Nanobody recognition of a Bacteroidota HEPN domain

The site on this HEPN domain-containing protein from Bacteroidota posed a problem of mixed chemistry. Its helices and adjoining loops placed aromatic and aliphatic groups beside charged side chains, so a binder had to cover nonpolar surface while accommodating polar neighbors. All structures and binding effects described here were computed, and none was measured.

Target sequence: MTILEHIHWWKEDALRSWETAVFNKDGKQYVFSLFAFHLTIEKLLKAIWIKDNNAEYPPRTHDLTILYNQTDLDLPNGWYDYLGTINEWNIEGRYPDYKLKIYKRASAEYLGEHFIKLTALKDLLISKIDS

Starting nanobody: QVQLVESGGGLVQAGGSLRLSCAASGSIGRIDIMGWYRQAPGKQRELVAAITLLGTTDYADSVKGRFTLSRDNAKNTVYLQMNSLKPEDTAVYYCNVYADSEYWGQGTQVTVSS

Residues are numbered sequentially along each chain, not by an antibody convention. Initially, nanobody Ile33 in CDR1 and Ala50, Thr52, Leu54 and Thr56 in CDR2 covered the target helix from Ile116 to Asp123. Nanobody Asp32 in CDR1 and Tyr98 in CDR3 met target Trp79. Each trial changed the best design so far, called the parent, and every changed residue belonged to the nanobody.

Trial 1. Changing Ile33 to Gln and Leu54 to Lys was predicted to be very harmful. Ile33 had rested against target Ile116, Lys117 and Ala120, and Leu54 against target Asp123. The variant could not be placed reliably. Both changes put polar groups where hydrocarbon had been, but their effects could not be separated.

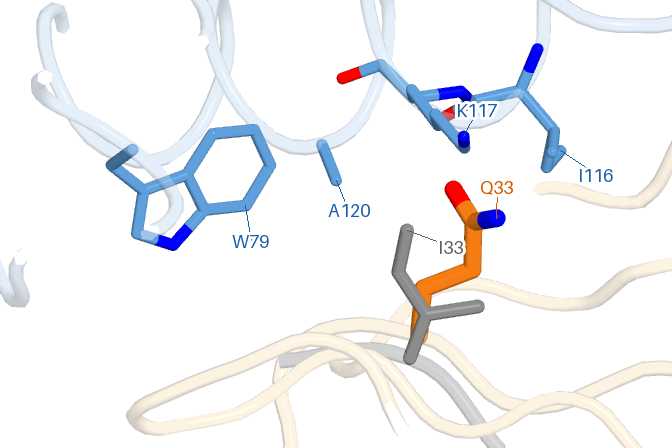
Ile33 to Gln, with the old side chain gray, the new one orange, and target Trp79, Ile116, Lys117 and Ala120 blue. Only one of the repeated predictions is pictured each time, with dashes for its possible hydrogen bonds; a bond that most other predictions lack is treated as absent in the text.

Trial 2. With Asp32 changed to Trp, predicted affinity decreased. The aspartate had both touched target Trp79 and hydrogen-bonded to it. Tryptophan kept the contact and reached target Leu124, but lost the bond. The added nonpolar surface apparently did not repay that loss.

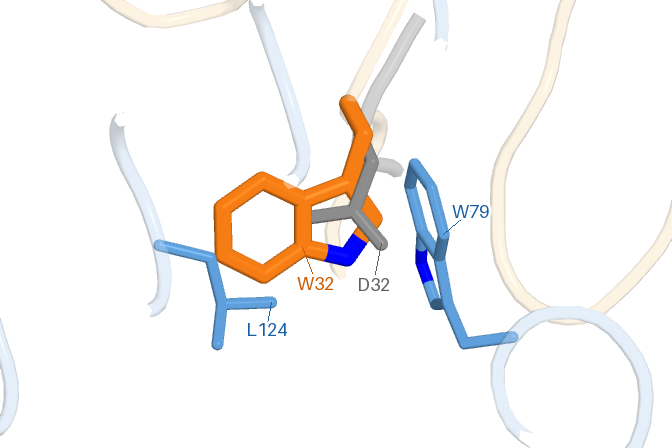
Asp32 to Trp near target Trp79 and Leu124.

Trial 3. A variant changing Thr52 to Met and Tyr98 to Gly was predicted to bind much more weakly. Thr52 had lain against target Ile116 and Ala120. Tyr98 had contacted target Trp79 and Lys117 and hydrogen-bonded to the Gly78 backbone. No dependable arrangement emerged, perhaps because glycine removed the ring, methionine crowded the helix, or both.

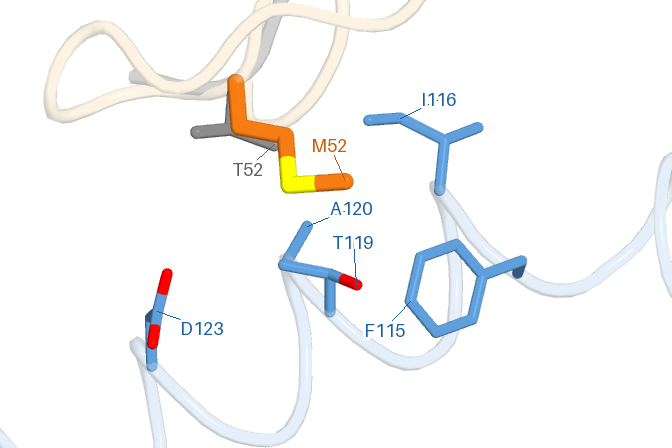
Thr52 to Met, overlaid on the parent's pose, near target Ile116, Thr119 and Ala120.

Trial 4. Predicted affinity fell sharply on changing Leu54 to Glu and Ala99 to Phe. The complex became uncertain. Glutamate may have been repelled by target Asp123, which leucine had touched, while phenylalanine added bulk in CDR3 where alanine had only grazed target Pro76.

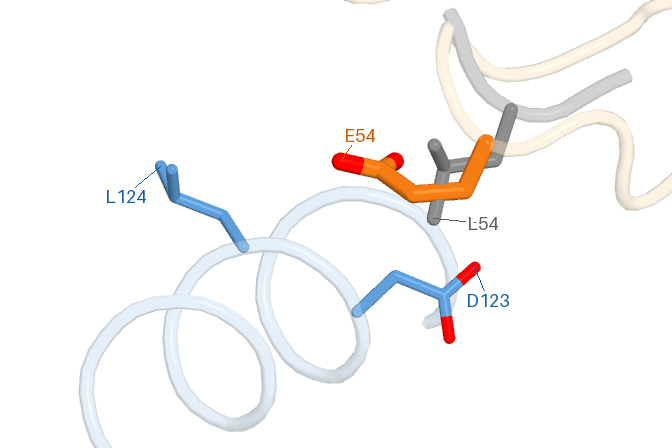
Leu54 to Glu near target Asp123 and Leu124.

Trial 5. Changing Arg30 to Asn and Ala99 to Leu was predicted to be harmful. Arg30, in CDR1, had brushed target Pro76, Trp79 and Leu124, and Ala99 had brushed Pro76. Neither replacement kept a consistent contact, although such light losses explained little.

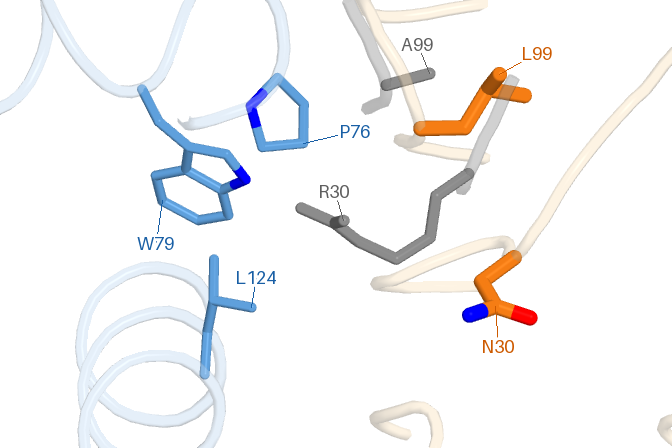
Arg30 to Asn and Ala99 to Leu near target Pro76, Trp79 and Leu124.

Trial 6. With Ala50 changed to Leu and Ala99 to Ile, the nanobody was predicted to bind far worse. Its position on the target was unresolved. Ala50 had already reached target Ile116, so leucine may have lacked room, but the larger residue near target Pro76 could also have been responsible.

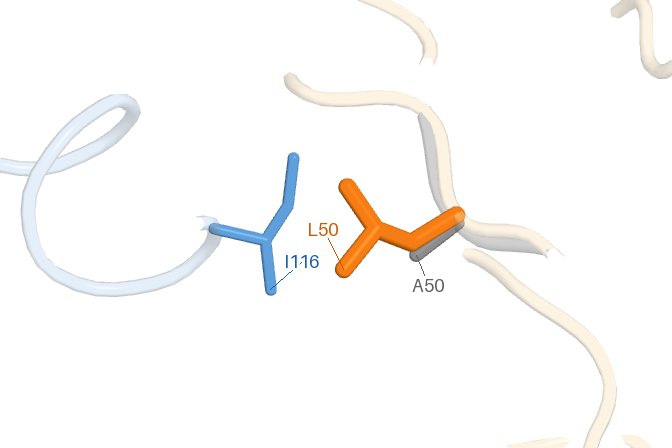
Ala50 to Leu, overlaid on the parent's pose, beside target Ile116.

Trial 7. Changing Arg30 to Ala and Leu54 to Ile decreased predicted affinity. Isoleucine preserved the contact with target Asp123, whereas alanine gave up arginine's light contacts. Nanobody Tyr98 also lost its hydrogen bond to the target Gly78 backbone, suggesting a shift that spread beyond the changed positions.

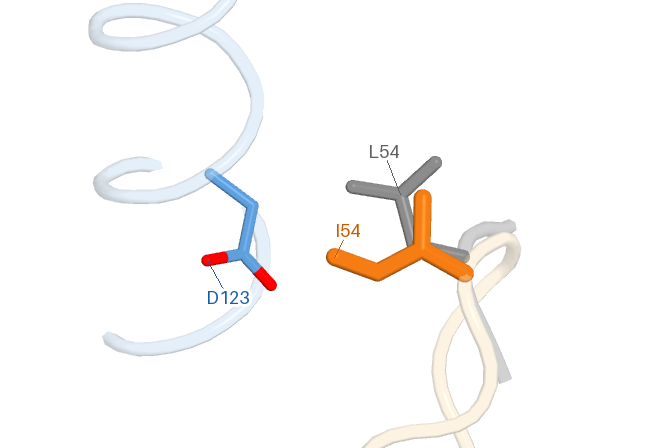
Leu54 to Ile beside target Asp123.

Trial 8. The combination of Ile33 to Glu and Thr52 to Trp was predicted to be severely harmful. Both original residues had covered target Ile116 and Ala120, and the variant found no convincing placement. A charge and a large ring were plausibly poor partners for this nonpolar patch.

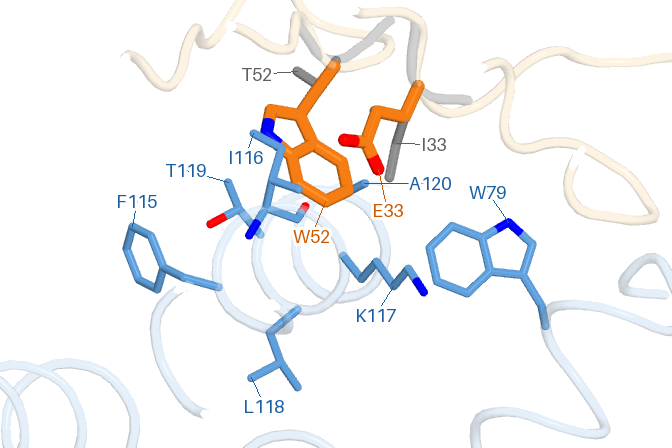
Thr52 to Trp and Ile33 to Glu, overlaid on the parent's pose, near target Ile116, Lys117 and Ala120.

Trial 9. Changing Thr52 to Ser alone greatly decreased predicted affinity. Serine retained the hydroxyl and lacked only a methyl group, yet the complex could no longer be modelled with confidence. Threonine's compact, branched shape therefore seemed important against target Ile116 and Ala120.

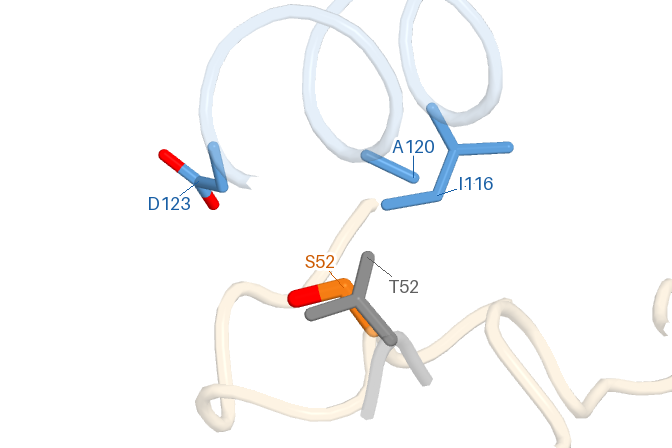
Thr52 to Ser near target Ile116, Ala120 and Asp123.

Trial 10. A variant changing Ile33 to Asp and Tyr98 to Phe was predicted to bind much worse. No trustworthy structure resulted. Aspartate brought charge toward target Ile116 and Ala120, while phenylalanine lacked the hydroxyl available for bonding to the target Gly78 backbone. Either could have mattered.

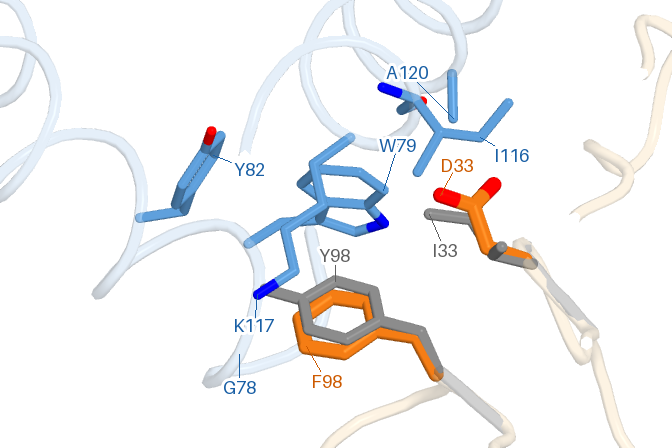
Tyr98 to Phe and Ile33 to Asp, overlaid on the parent's pose, near target Gly78, Trp79, Ile116 and Lys117.

Trial 11. Changing Thr56 to Val and Tyr98 to Gln was predicted to weaken binding. Valine removed a hydroxyl beside target Thr119, and glutamine removed the ring that had met target Trp79 and Lys117. The new contacts were too uncertain to interpret, and the starting design remained the parent.

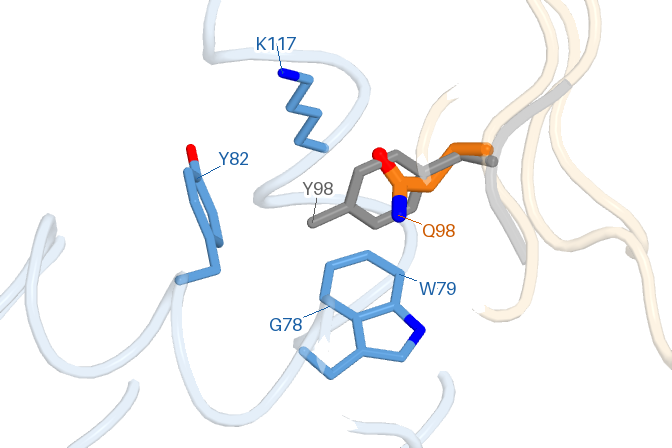
Tyr98 to Gln near target Gly78, Trp79, Tyr82 and Lys117.

Trial 12. With Ile33 changed to Val and Tyr98 to Trp, predicted affinity increased. Valine kept contact with target Ile116 but withdrew from Lys117 and Ala120. Tryptophan lay against target Gly78, Trp79 and Lys117 without tyrosine's hydrogen bond. Its broader ring may have compensated, although neither change was tested alone. Both were carried forward.

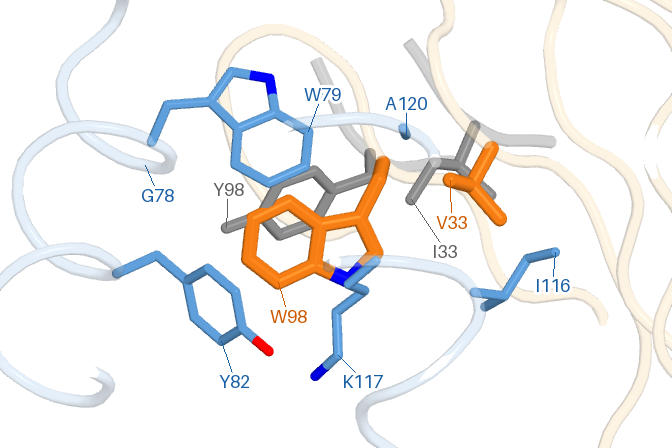
Tyr98 to Trp and Ile33 to Val near target Gly78, Trp79, Ile116 and Lys117.

Trial 13. Changing Val33 to Ala and Asp58 to Thr was predicted to be helpful. Alanine only skimmed target Ile116 and Ala120, while threonine, in CDR2, kept aspartate's contact with target Phe115 without its charge. In the nanobody framework, Tyr37 gained contact with target Gly112 and a hydrogen bond to its backbone, and Gln44 reached target Glu109. Nanobody Asp100 lost its backbone bond to target Gly78. The pair may have let the nanobody settle differently, and this variant became the parent.

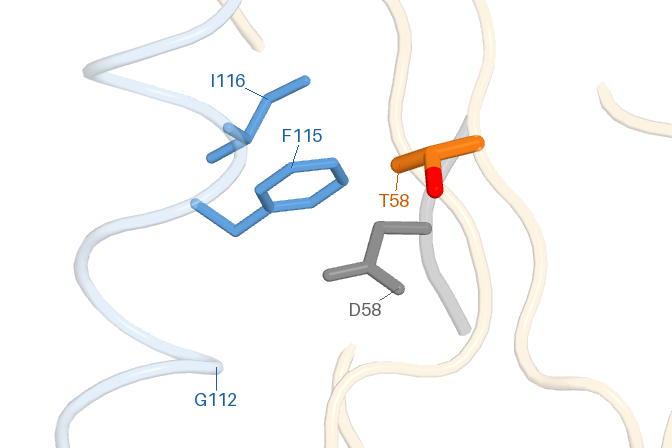
Asp58 to Thr near target Gly112, Phe115 and Ile116.

Trial 14. After Trp98 was changed to Phe, the nanobody was predicted to bind far more weakly. In this parent, tryptophan touched target Trp79, Tyr82 and Lys117, whereas phenylalanine missed Tyr82. A new hydrogen bond from nanobody Tyr37 to the target Glu113 backbone did not compensate. The smaller ring probably filled the space less well.

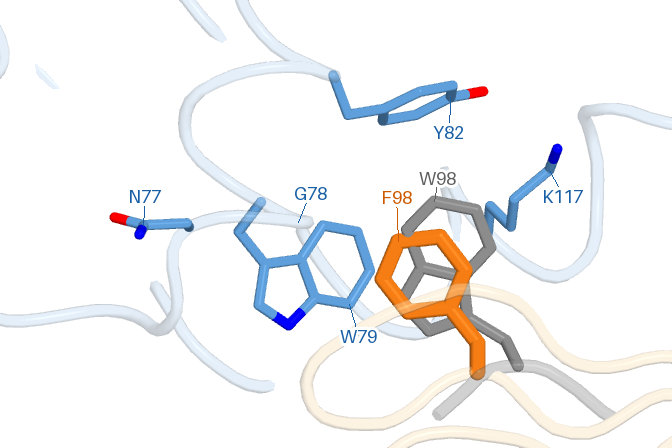
Trp98 to Phe near target Trp79, Tyr82 and Lys117.

Trial 15. Changing Thr58 to Asn together with Trp98 to Phe was predicted to be very harmful. Asparagine still touched target Phe115, but phenylalanine again missed target Tyr82. Nanobody Tyr37 lost its contact and bond with target Gly112, and nanobody Thr52 its hydrogen bond to target Asp123. Since phenylalanine alone carried a large penalty, asparagine's share was unclear.

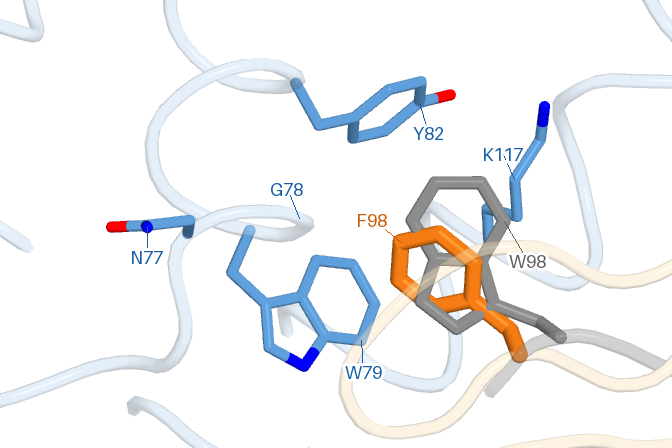
Trp98 to Phe near target Gly78, Trp79, Tyr82 and Lys117.

Trial 16. With Thr57 changed to Ile in CDR2, the nanobody was predicted to bind more tightly. Neither residue made lasting contact with the target, so the contacts did not explain the gain, though an effect on loop shape was possible. The change was kept.

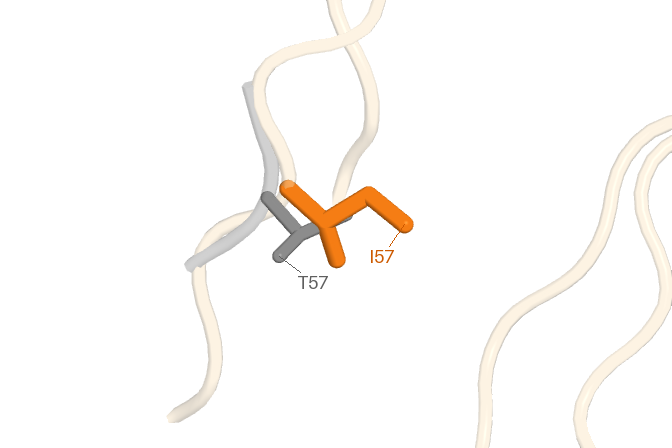
Thr57 to Ile, with no target residue close enough to be drawn.

Trial 17. Changing Asp32 to Leu and Ile51 to Val caused a large decrease in predicted affinity. The variant had no well-defined placement. Leucine could not reproduce aspartate's hydrogen bonds to target Asn77 and Trp79, a plausible cause given trial 2. Ile51, in CDR2, had only grazed target Ile116, but shortening it might also have contributed.

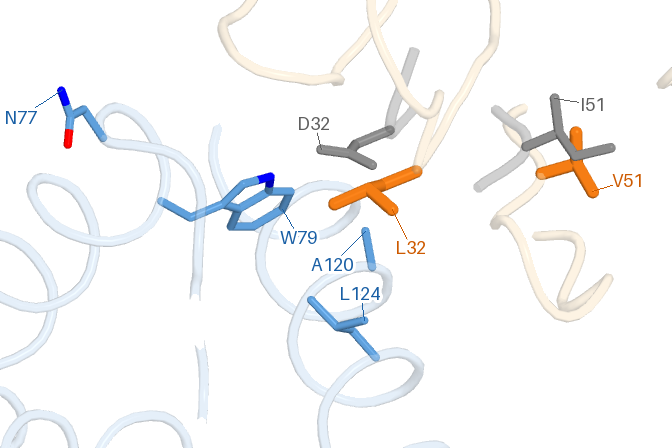
Asp32 to Leu and Ile51 to Val near target Asn77, Trp79, Ala120 and Leu124.

Trial 18. Changing Ala99 to Asn was predicted to be harmful. Alanine's faint contact with target Asn77 disappeared, as did the hydrogen bonds to Asn77 from nanobody Asp32 and the Arg30 backbone. Nanobody Asp100 gained a bond to the target Gly78 backbone. The larger side chain may have displaced the neighboring loops.

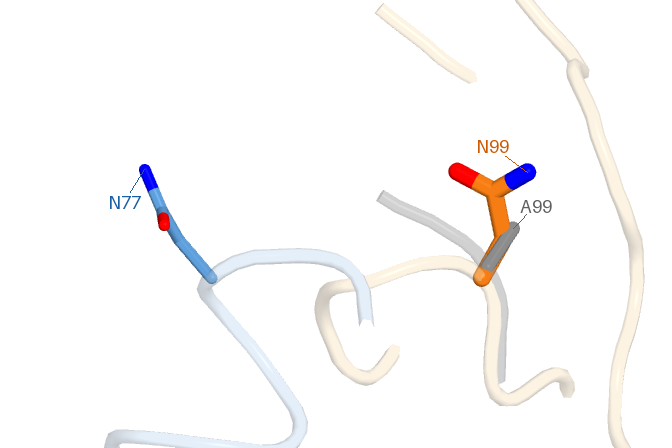
Ala99 to Asn near target Asn77.

The best design came from trial 16 and carried Ala33, Ile57, Thr58 and Trp98. It was predicted to bind far better than the starting nanobody, with a confidently modelled interface.

Final nanobody: QVQLVESGGGLVQAGGSLRLSCAASGSIGRIDAMGWYRQAPGKQRELVAAITLLGTITYADSVKGRFTLSRDNAKNTVYLQMNSLKPEDTAVYYCNVWADSEYWGQGTQVTVSS

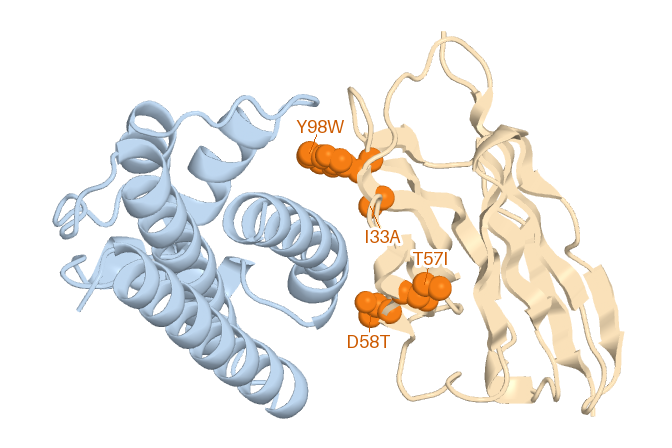
The whole final complex, with the target pale blue, the nanobody pale orange and the side chains that differ from the start as orange spheres.

Around target Trp79, the predictions favored a broad aromatic ring at nanobody position 98, where tryptophan also met target Lys117, and aspartate at position 32, hydrogen-bonded to target Asn77 and Trp79. Nanobody Arg30 contacted target Pro76 and Asn77, and nanobody Glu102 formed a salt bridge with target Lys117.

Along the target helix, they favored compact side chains: a small nonpolar residue at nanobody position 33, Ala50 against Ile116, and Thr58 against Phe115. Nanobody Thr52 and Thr56 combined close contact with hydrogen bonds to target Asp123, while Leu54 covered Asp123 and Leu124. Framework Tyr37 and Gln44 extended the interface to target Gly112 and Glu109, and nanobody Ile57 was preferred without evident contact.

Single changes argued against serine at nanobody position 52, phenylalanine in place of Trp98, tryptophan at 32 and asparagine at 99. Less certainly, because they appeared only in pairs, the predictions disfavored polar or charged residues at 33, charges at 54, and added bulk at 50, 52 or 99.